The target is the toxin component of a putative toxin-antitoxin system, or possibly one domain of it. Its site is a patch of β-strands and adjoining loops, where hydrophobic side chains lie beside lysines. The binder is a helical miniprotein of 65 residues.

Target sequence: MIELNTEKTRKKIRTIIAHYERMTGSRDPIRIAKFAGIGVVICQLGELSGFYKLIKRKKWIFINEDLMDSDMFRVVVAHELGHAFLHRTKECAFIKNHTLLLNSWVEREANMFAAELLIPDCNQYQVVYPKELLDIKNKF

Starting binder: QIDEIYKKFAKKAREVKKRYGKSSSLYKFILEVLGDFADDNDDDYTEEEIKVFLKVVVKVFDEEQ

All structures and binding outcomes here are computer predictions, not measurements. Each trial changes the binder and is compared with the working design, the best so far.

## Trial 1

What is your call on p.Tyr27Leu + p.Glu47Ala + p.Lys59Glu: keep, cut or indifferent? Cut; predicted binding worsens.

In the starting binder, Tyr27 of helix 2 lies against target Leu48, Phe51 and Phe94. In helix 3, Glu47 rests on target Trp60, and Lys59 has no lasting partner. The variant cannot be placed reliably, so its contacts cannot say which change is responsible.

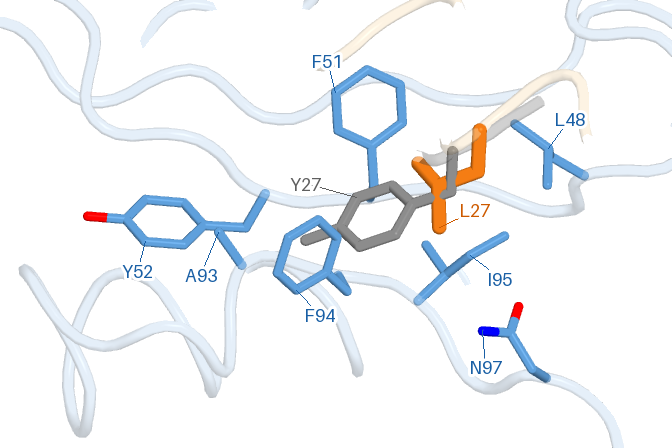
Binder p.Tyr27Leu near target Leu48, Phe51 and Phe94, with the old side chain gray, the new one orange and target residues blue. Dashes in these pictures mark polar contacts in a single prediction; some don't hold up in repeat predictions, and the text doesn't count them.

## Trial 2

What does p.Leu31Asn do to affinity? It raises predicted affinity, and the variant becomes the working design.

Binder Leu31, in helix 2, merely leans on target Lys53, whereas asparagine hydrogen-bonds to it. An amide plausibly suits the lysine's charged tip better than a hydrocarbon does. Binder Asp43 also gains a backbone hydrogen bond with target Lys56.

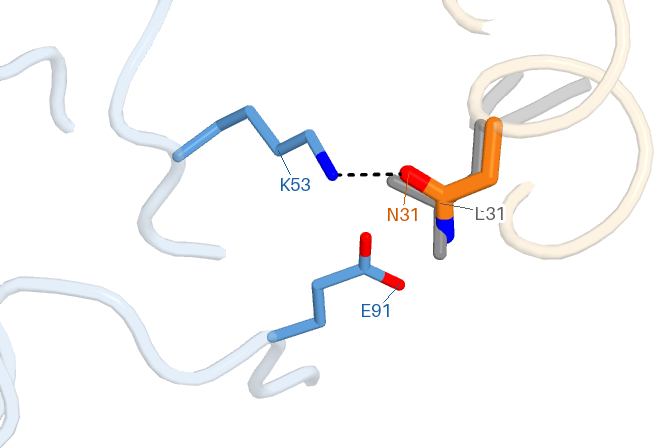
Binder p.Leu31Asn with target Lys53 and Glu91.

## Trial 3

What happens to affinity when p.Ile50Phe is introduced? Predicted affinity falls sharply.

Binder Ile50, in helix 3, sits against target Trp60 and Phe62. With phenylalanine there, no trustworthy binding arrangement emerges. The larger ring may be hard to accommodate in this version of the binder.

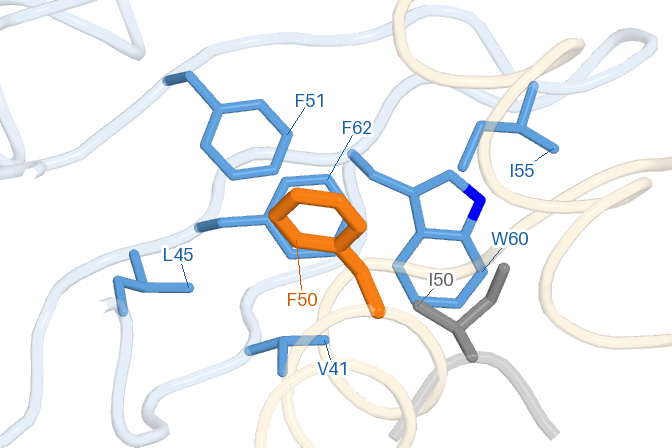
Binder p.Ile50Phe, overlaid on the earlier pose, near target Val41, Ile55, Trp60 and Phe62.

## Trial 4

The p.Leu54Glu + p.Val58Ala variant and the working design bind about equally: true or false? False; the variant is predicted to bind far worse.

In helix 3, binder Leu54 covers target Cys43 and Phe62, while Val58 grazes target Gln44. The variant's placement is uncertain. Burying a charge on a hydrophobic patch is a likely cost, though the alanine may contribute.

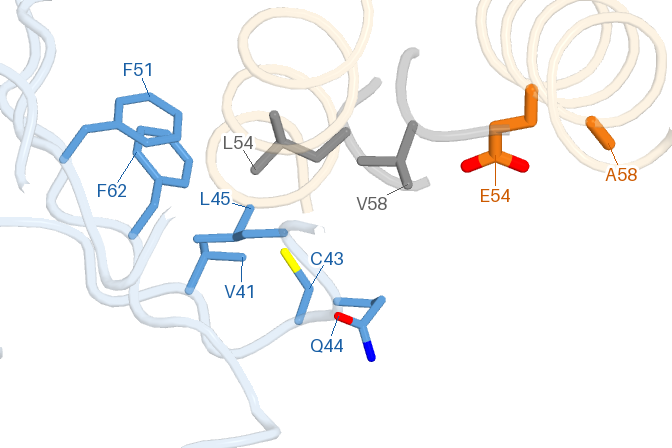
Binder p.Leu54Glu + p.Val58Ala, overlaid on the earlier pose, near target Cys43, Gln44 and Phe62.

## Trial 5

Does p.Leu54Met + p.Asp62Asn make a better or a worse binder? A far better one, by prediction, and both changes are carried forward.

Binder Met54 keeps leucine's contacts with target Cys43 and Phe62 and also reaches Phe51. Its flexible, nonpolar chain probably fits this patch more fully. Binder position 62 has no persistent contact before or after, which points to methionine without proving its role.

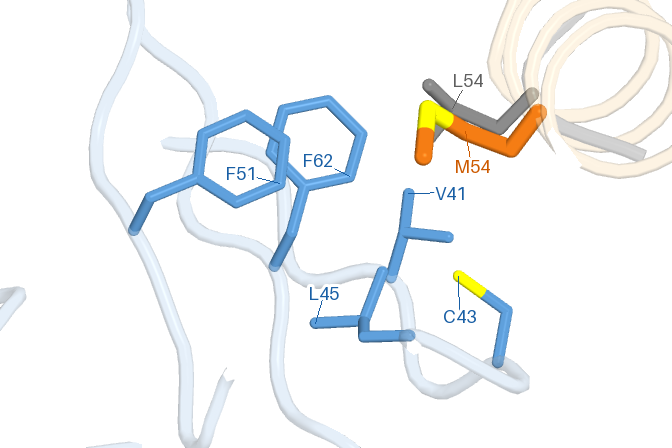
Binder p.Leu54Met with target Cys43, Phe51 and Phe62.

## Trial 6

Is p.Leu34Met + p.Asp44Val a gain, a loss or neutral for binding? A predicted loss.

Binder Met34, in helix 2, meets target Lys53 and Ile55 just as leucine does. In the binder's loop, Asp44 touches target Arg57 and Lys58 and hydrogen-bonds to the Arg57 backbone; valine retains only Lys58. Losing a polar group along this basic stretch may explain the decline.

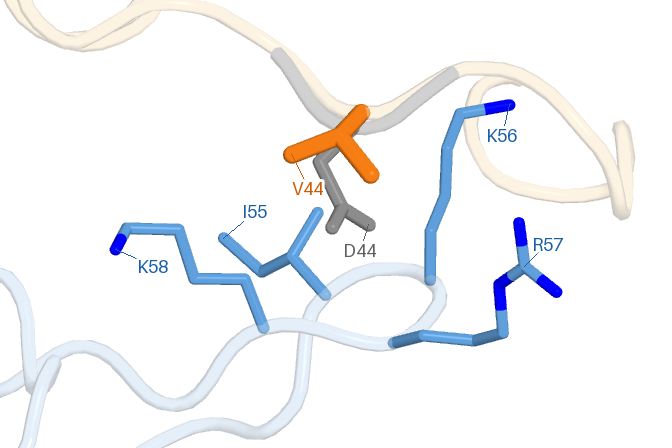
Binder p.Asp44Val near target Lys56, Arg57 and Lys58.

## Trial 7

Would you keep p.Lys28Arg + p.Tyr45Leu, cut it, or be indifferent? Cut it; modelled binding weakens.

Binder position 28 stays unengaged. The binder's loop residue Tyr45 lies on target Ile55 and Lys56, but the smaller leucine only brushes Ile55 and Trp60. Nearby, binder Asp44 trades its hydrogen bond to the target Arg57 backbone for a salt bridge with that residue. The broad ring may support this loop better.

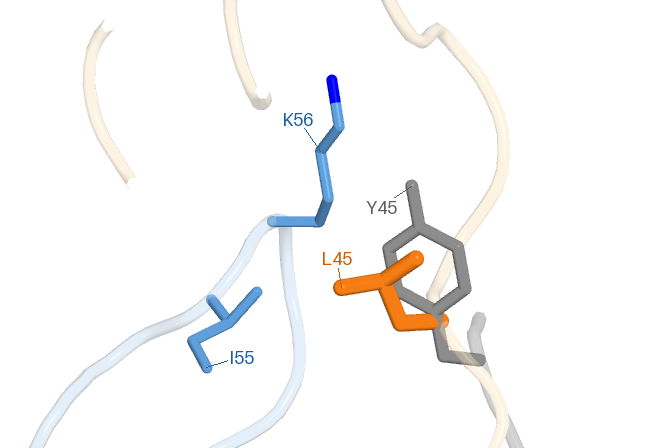
Binder p.Tyr45Leu with target Ile55 and Lys56.

## Trial 8

What does p.Tyr27Gln + p.Glu49Asp + p.Ile50Phe do to affinity? Nothing meaningful; predicted affinity holds steady, and the working design stays.

The binder shifts on the target. Its Gln27 retains target Leu48 but loses Phe51, and position 49 remains uninvolved. Binder Phe50, now alongside Met54, adds target Val41 to Ile55, Trp60 and Phe62. Gains and losses may cancel, but the ring evidently can fit.

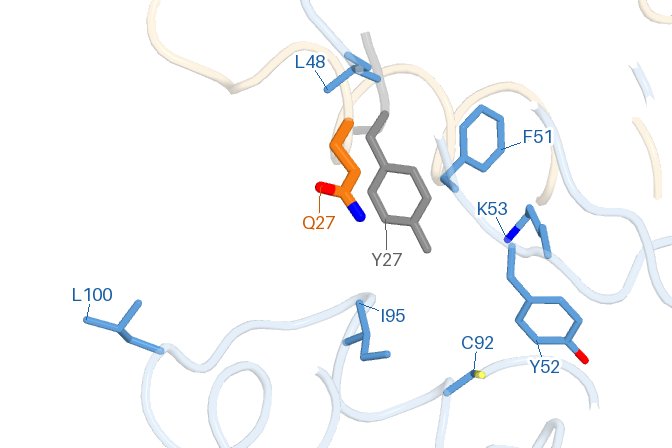
Binder p.Tyr27Gln near target Leu48 and Phe51.

## Trial 9

What happens to affinity with p.Ile50Phe + p.Glu64Pro? Computed affinity falls.

Binder Phe50 again reaches target Val41, and position 64, near the binder's end, has no regular partner either way. Meanwhile, binder Leu26 leaves target Leu45 as Met54 meets it, and binder Asp44 releases target Arg57. Those losses may outweigh the ring's extra reach, though proline's effect cannot be separated.

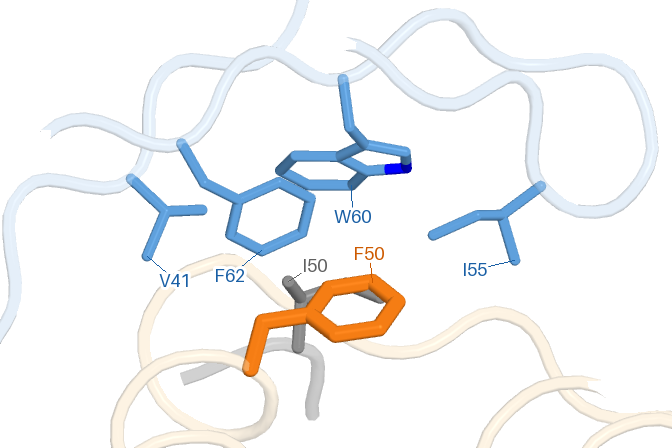
Binder p.Ile50Phe with target Val41, Ile55, Trp60 and Phe62.

## Trial 10

True or false: p.Lys28Tyr + p.Asp42Trp leaves binding about the same? False; predicted binding is much worse.

Binder position 28 again finds no partner. In the binder's loop, Asp42 forms a salt bridge with target Arg57, whereas tryptophan lies on Ile55 and Lys56. Binder Asp43 takes over the bridge, but Asn41 and Asp44 lose their hydrogen bonds to the target. The bulky ring probably disturbs this polar network.

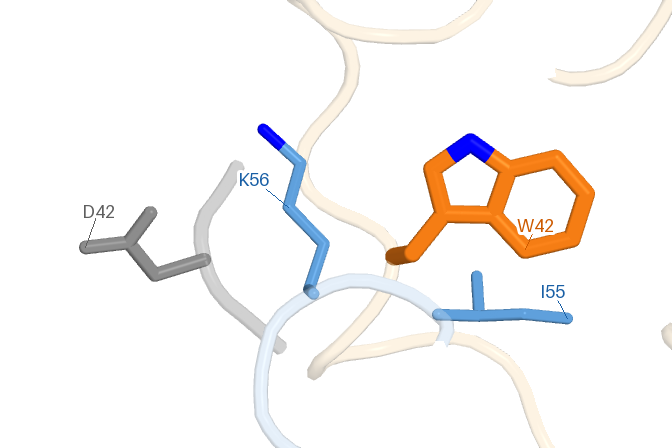
Binder p.Asp42Trp near target Ile55 and Lys56, with the old binder overlaid on the new pose.

## Trial 11

Is the binder better or worse with p.Ile2Lys + p.Tyr27Gln + p.Lys51Arg? Better, in the prediction, and all three changes enter the working design.

In helix 3, binder Lys51 only skims target Val41. Arginine settles against it and hydrogen-bonds to the target Ile42 backbone, a natural use of its long reach. Binder Gln27 keeps target Leu48 and exchanges Phe51 for Phe94, while position 2 stays unengaged. Arginine is a plausible contributor but is not tested alone.

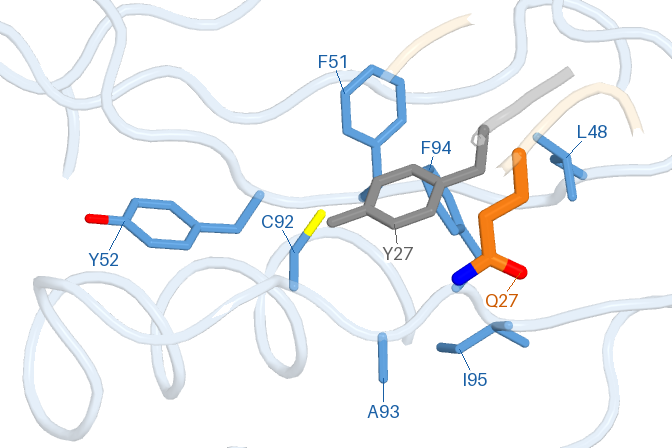
Binder p.Tyr27Gln near target Leu48, Phe51 and Phe94.

## Trial 12

How would you label p.Ala38Leu + p.Ile50Phe: gain, loss or neutral? A predicted gain, and both changes are retained.

In helix 2, binder Ala38 has no stable contact, but leucine reaches target Ile55. Binder Phe50 touches that same residue, along with target Val41, Trp60 and Phe62. Binder Met54 adds target Leu45, and Asp42 replaces Asp39 in a salt bridge with target Lys56. Given phenylalanine's earlier results, its value seems to depend on its neighbours, perhaps Leu38 or Arg51.

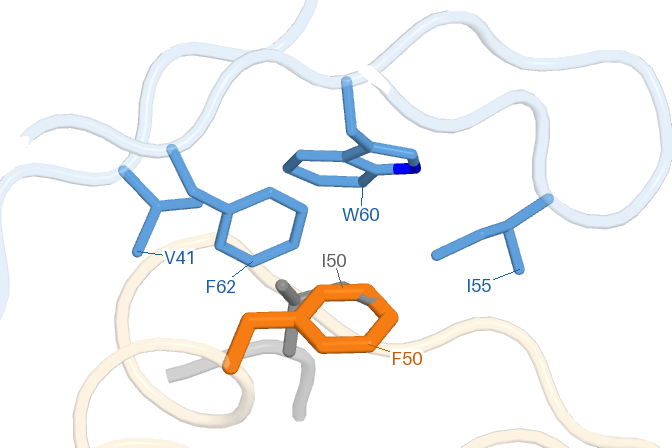
Binder p.Ile50Phe with target Val41, Ile55, Trp60 and Phe62.

## Trial 13

Keep, cut or indifferent on p.Asp44Glu? Indifferent; predicted binding is flat, so the working design stands.

By now binder Asp44 makes only glancing contact with target Lys56, and glutamate makes nothing lasting. Binder Leu38 gains a backbone hydrogen bond with that lysine. The charge is conserved, and there is apparently little to lose.

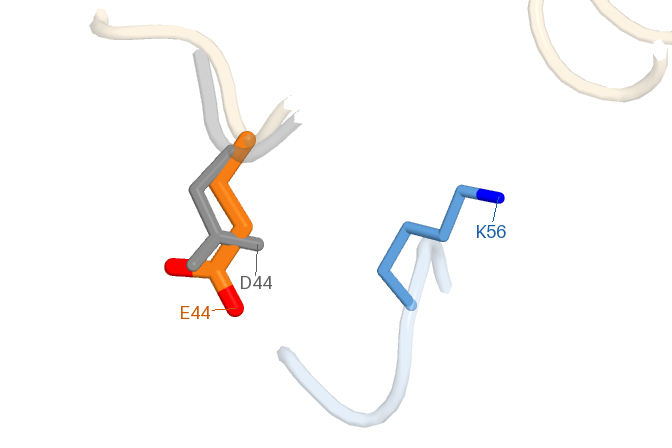
Binder p.Asp44Glu near target Lys56.

## Trial 14

What does p.Phe9Leu + p.Glu47Ala do to affinity? Nothing of note in the prediction, and neither change is adopted.

Binder position 9, in helix 1, stays out of the interface. Binder Ala47 rests on target Trp60 as glutamate does, suggesting that this contact needs little beyond the base of the side chain.

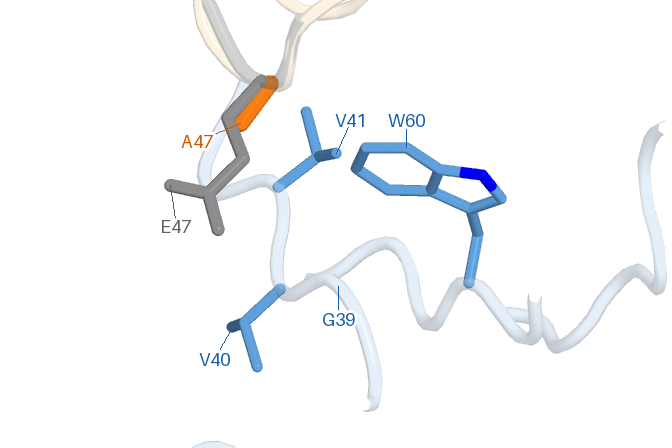
Binder p.Glu47Ala near target Val41 and Trp60.

## Trial 15

What happens to affinity when p.Leu26Phe + p.Phe50Asn is introduced? Predicted affinity drops steeply.

In helix 2, the new binder Phe26 extends beyond target Leu48 to target Leu45 and Glu47. Binder Asn50, however, keeps only target Phe62, giving up Val41, Ile55 and Trp60. Binder Asn31 also loses its hydrogen bond to target Lys53. A small polar residue on the hydrophobic patch is the likelier cause, although the changes are not separated.

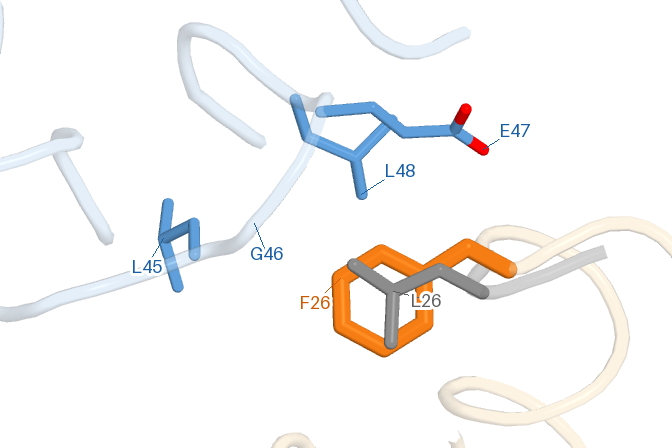
Binder p.Leu26Phe with target Leu45, Glu47 and Leu48.

## Trial 16

The p.Asp39Glu variant binds about as well as the working design: true or false? True, as modelled, and the change is not kept.

Binder position 39, in helix 2, holds no consistent target contact with either acid, so the extra length probably has nothing to act on.

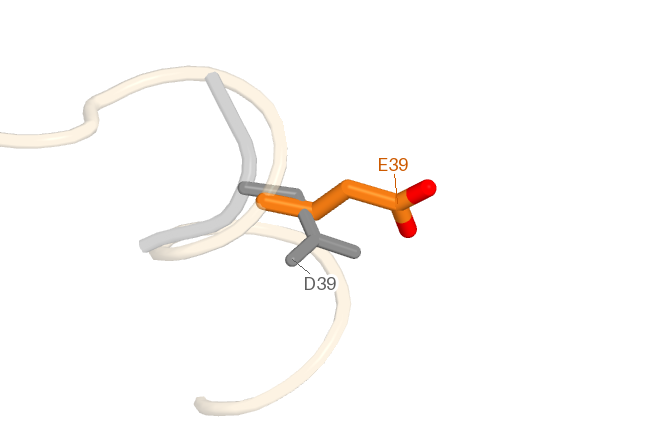
Binder p.Asp39Glu, with no target residue close enough to draw.

## What the target wants

The best design comes from trial 12. Its modelled interface is confident, and it is predicted to bind far better than the start. It carries p.Ile2Lys + p.Tyr27Gln + p.Leu31Asn + p.Ala38Leu + p.Ile50Phe + p.Lys51Arg + p.Leu54Met + p.Asp62Asn.

Final binder: QKDEIYKKFAKKAREVKKRYGKSSSLQKFINEVLGDFLDDNDDDYTEEEFRVFMKVVVKVFNEEQ

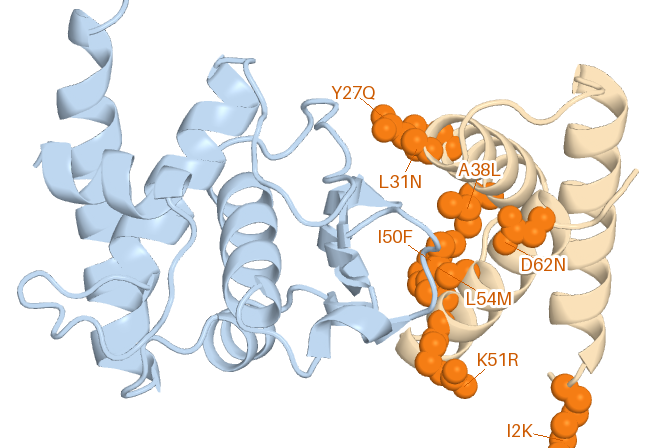
The final complex, with the target pale blue, the binder pale orange and side chains that differ from the start as orange spheres.

The predictions favor a hydrophobic centre on helix 3. Binder position 54 suits a flexible nonpolar chain such as methionine, spanning target Cys43, Leu45, Phe51 and Phe62. Binder position 50 suits a hydrophobe over target Ile55, Trp60 and Phe62, with phenylalanine favored only in the design that also has Leu38 and Arg51.

Around that centre, they favor asparagine at binder position 31 for target Lys53, the only improvement shown by a lone change. The best design also sets binder Asp42 against target Lys56, Arg51 against Cys43, and Leu26, Gln27 and Ile30 over the target's Leu48 and Phe94 region. Binder positions 39, 44 and 47 tolerate modest changes in that design.

On the evidence of combined changes, the predictions argue against a charge at binder position 54, a small polar residue at 50, a bulky ring at 42 and trimming Tyr45 to leucine.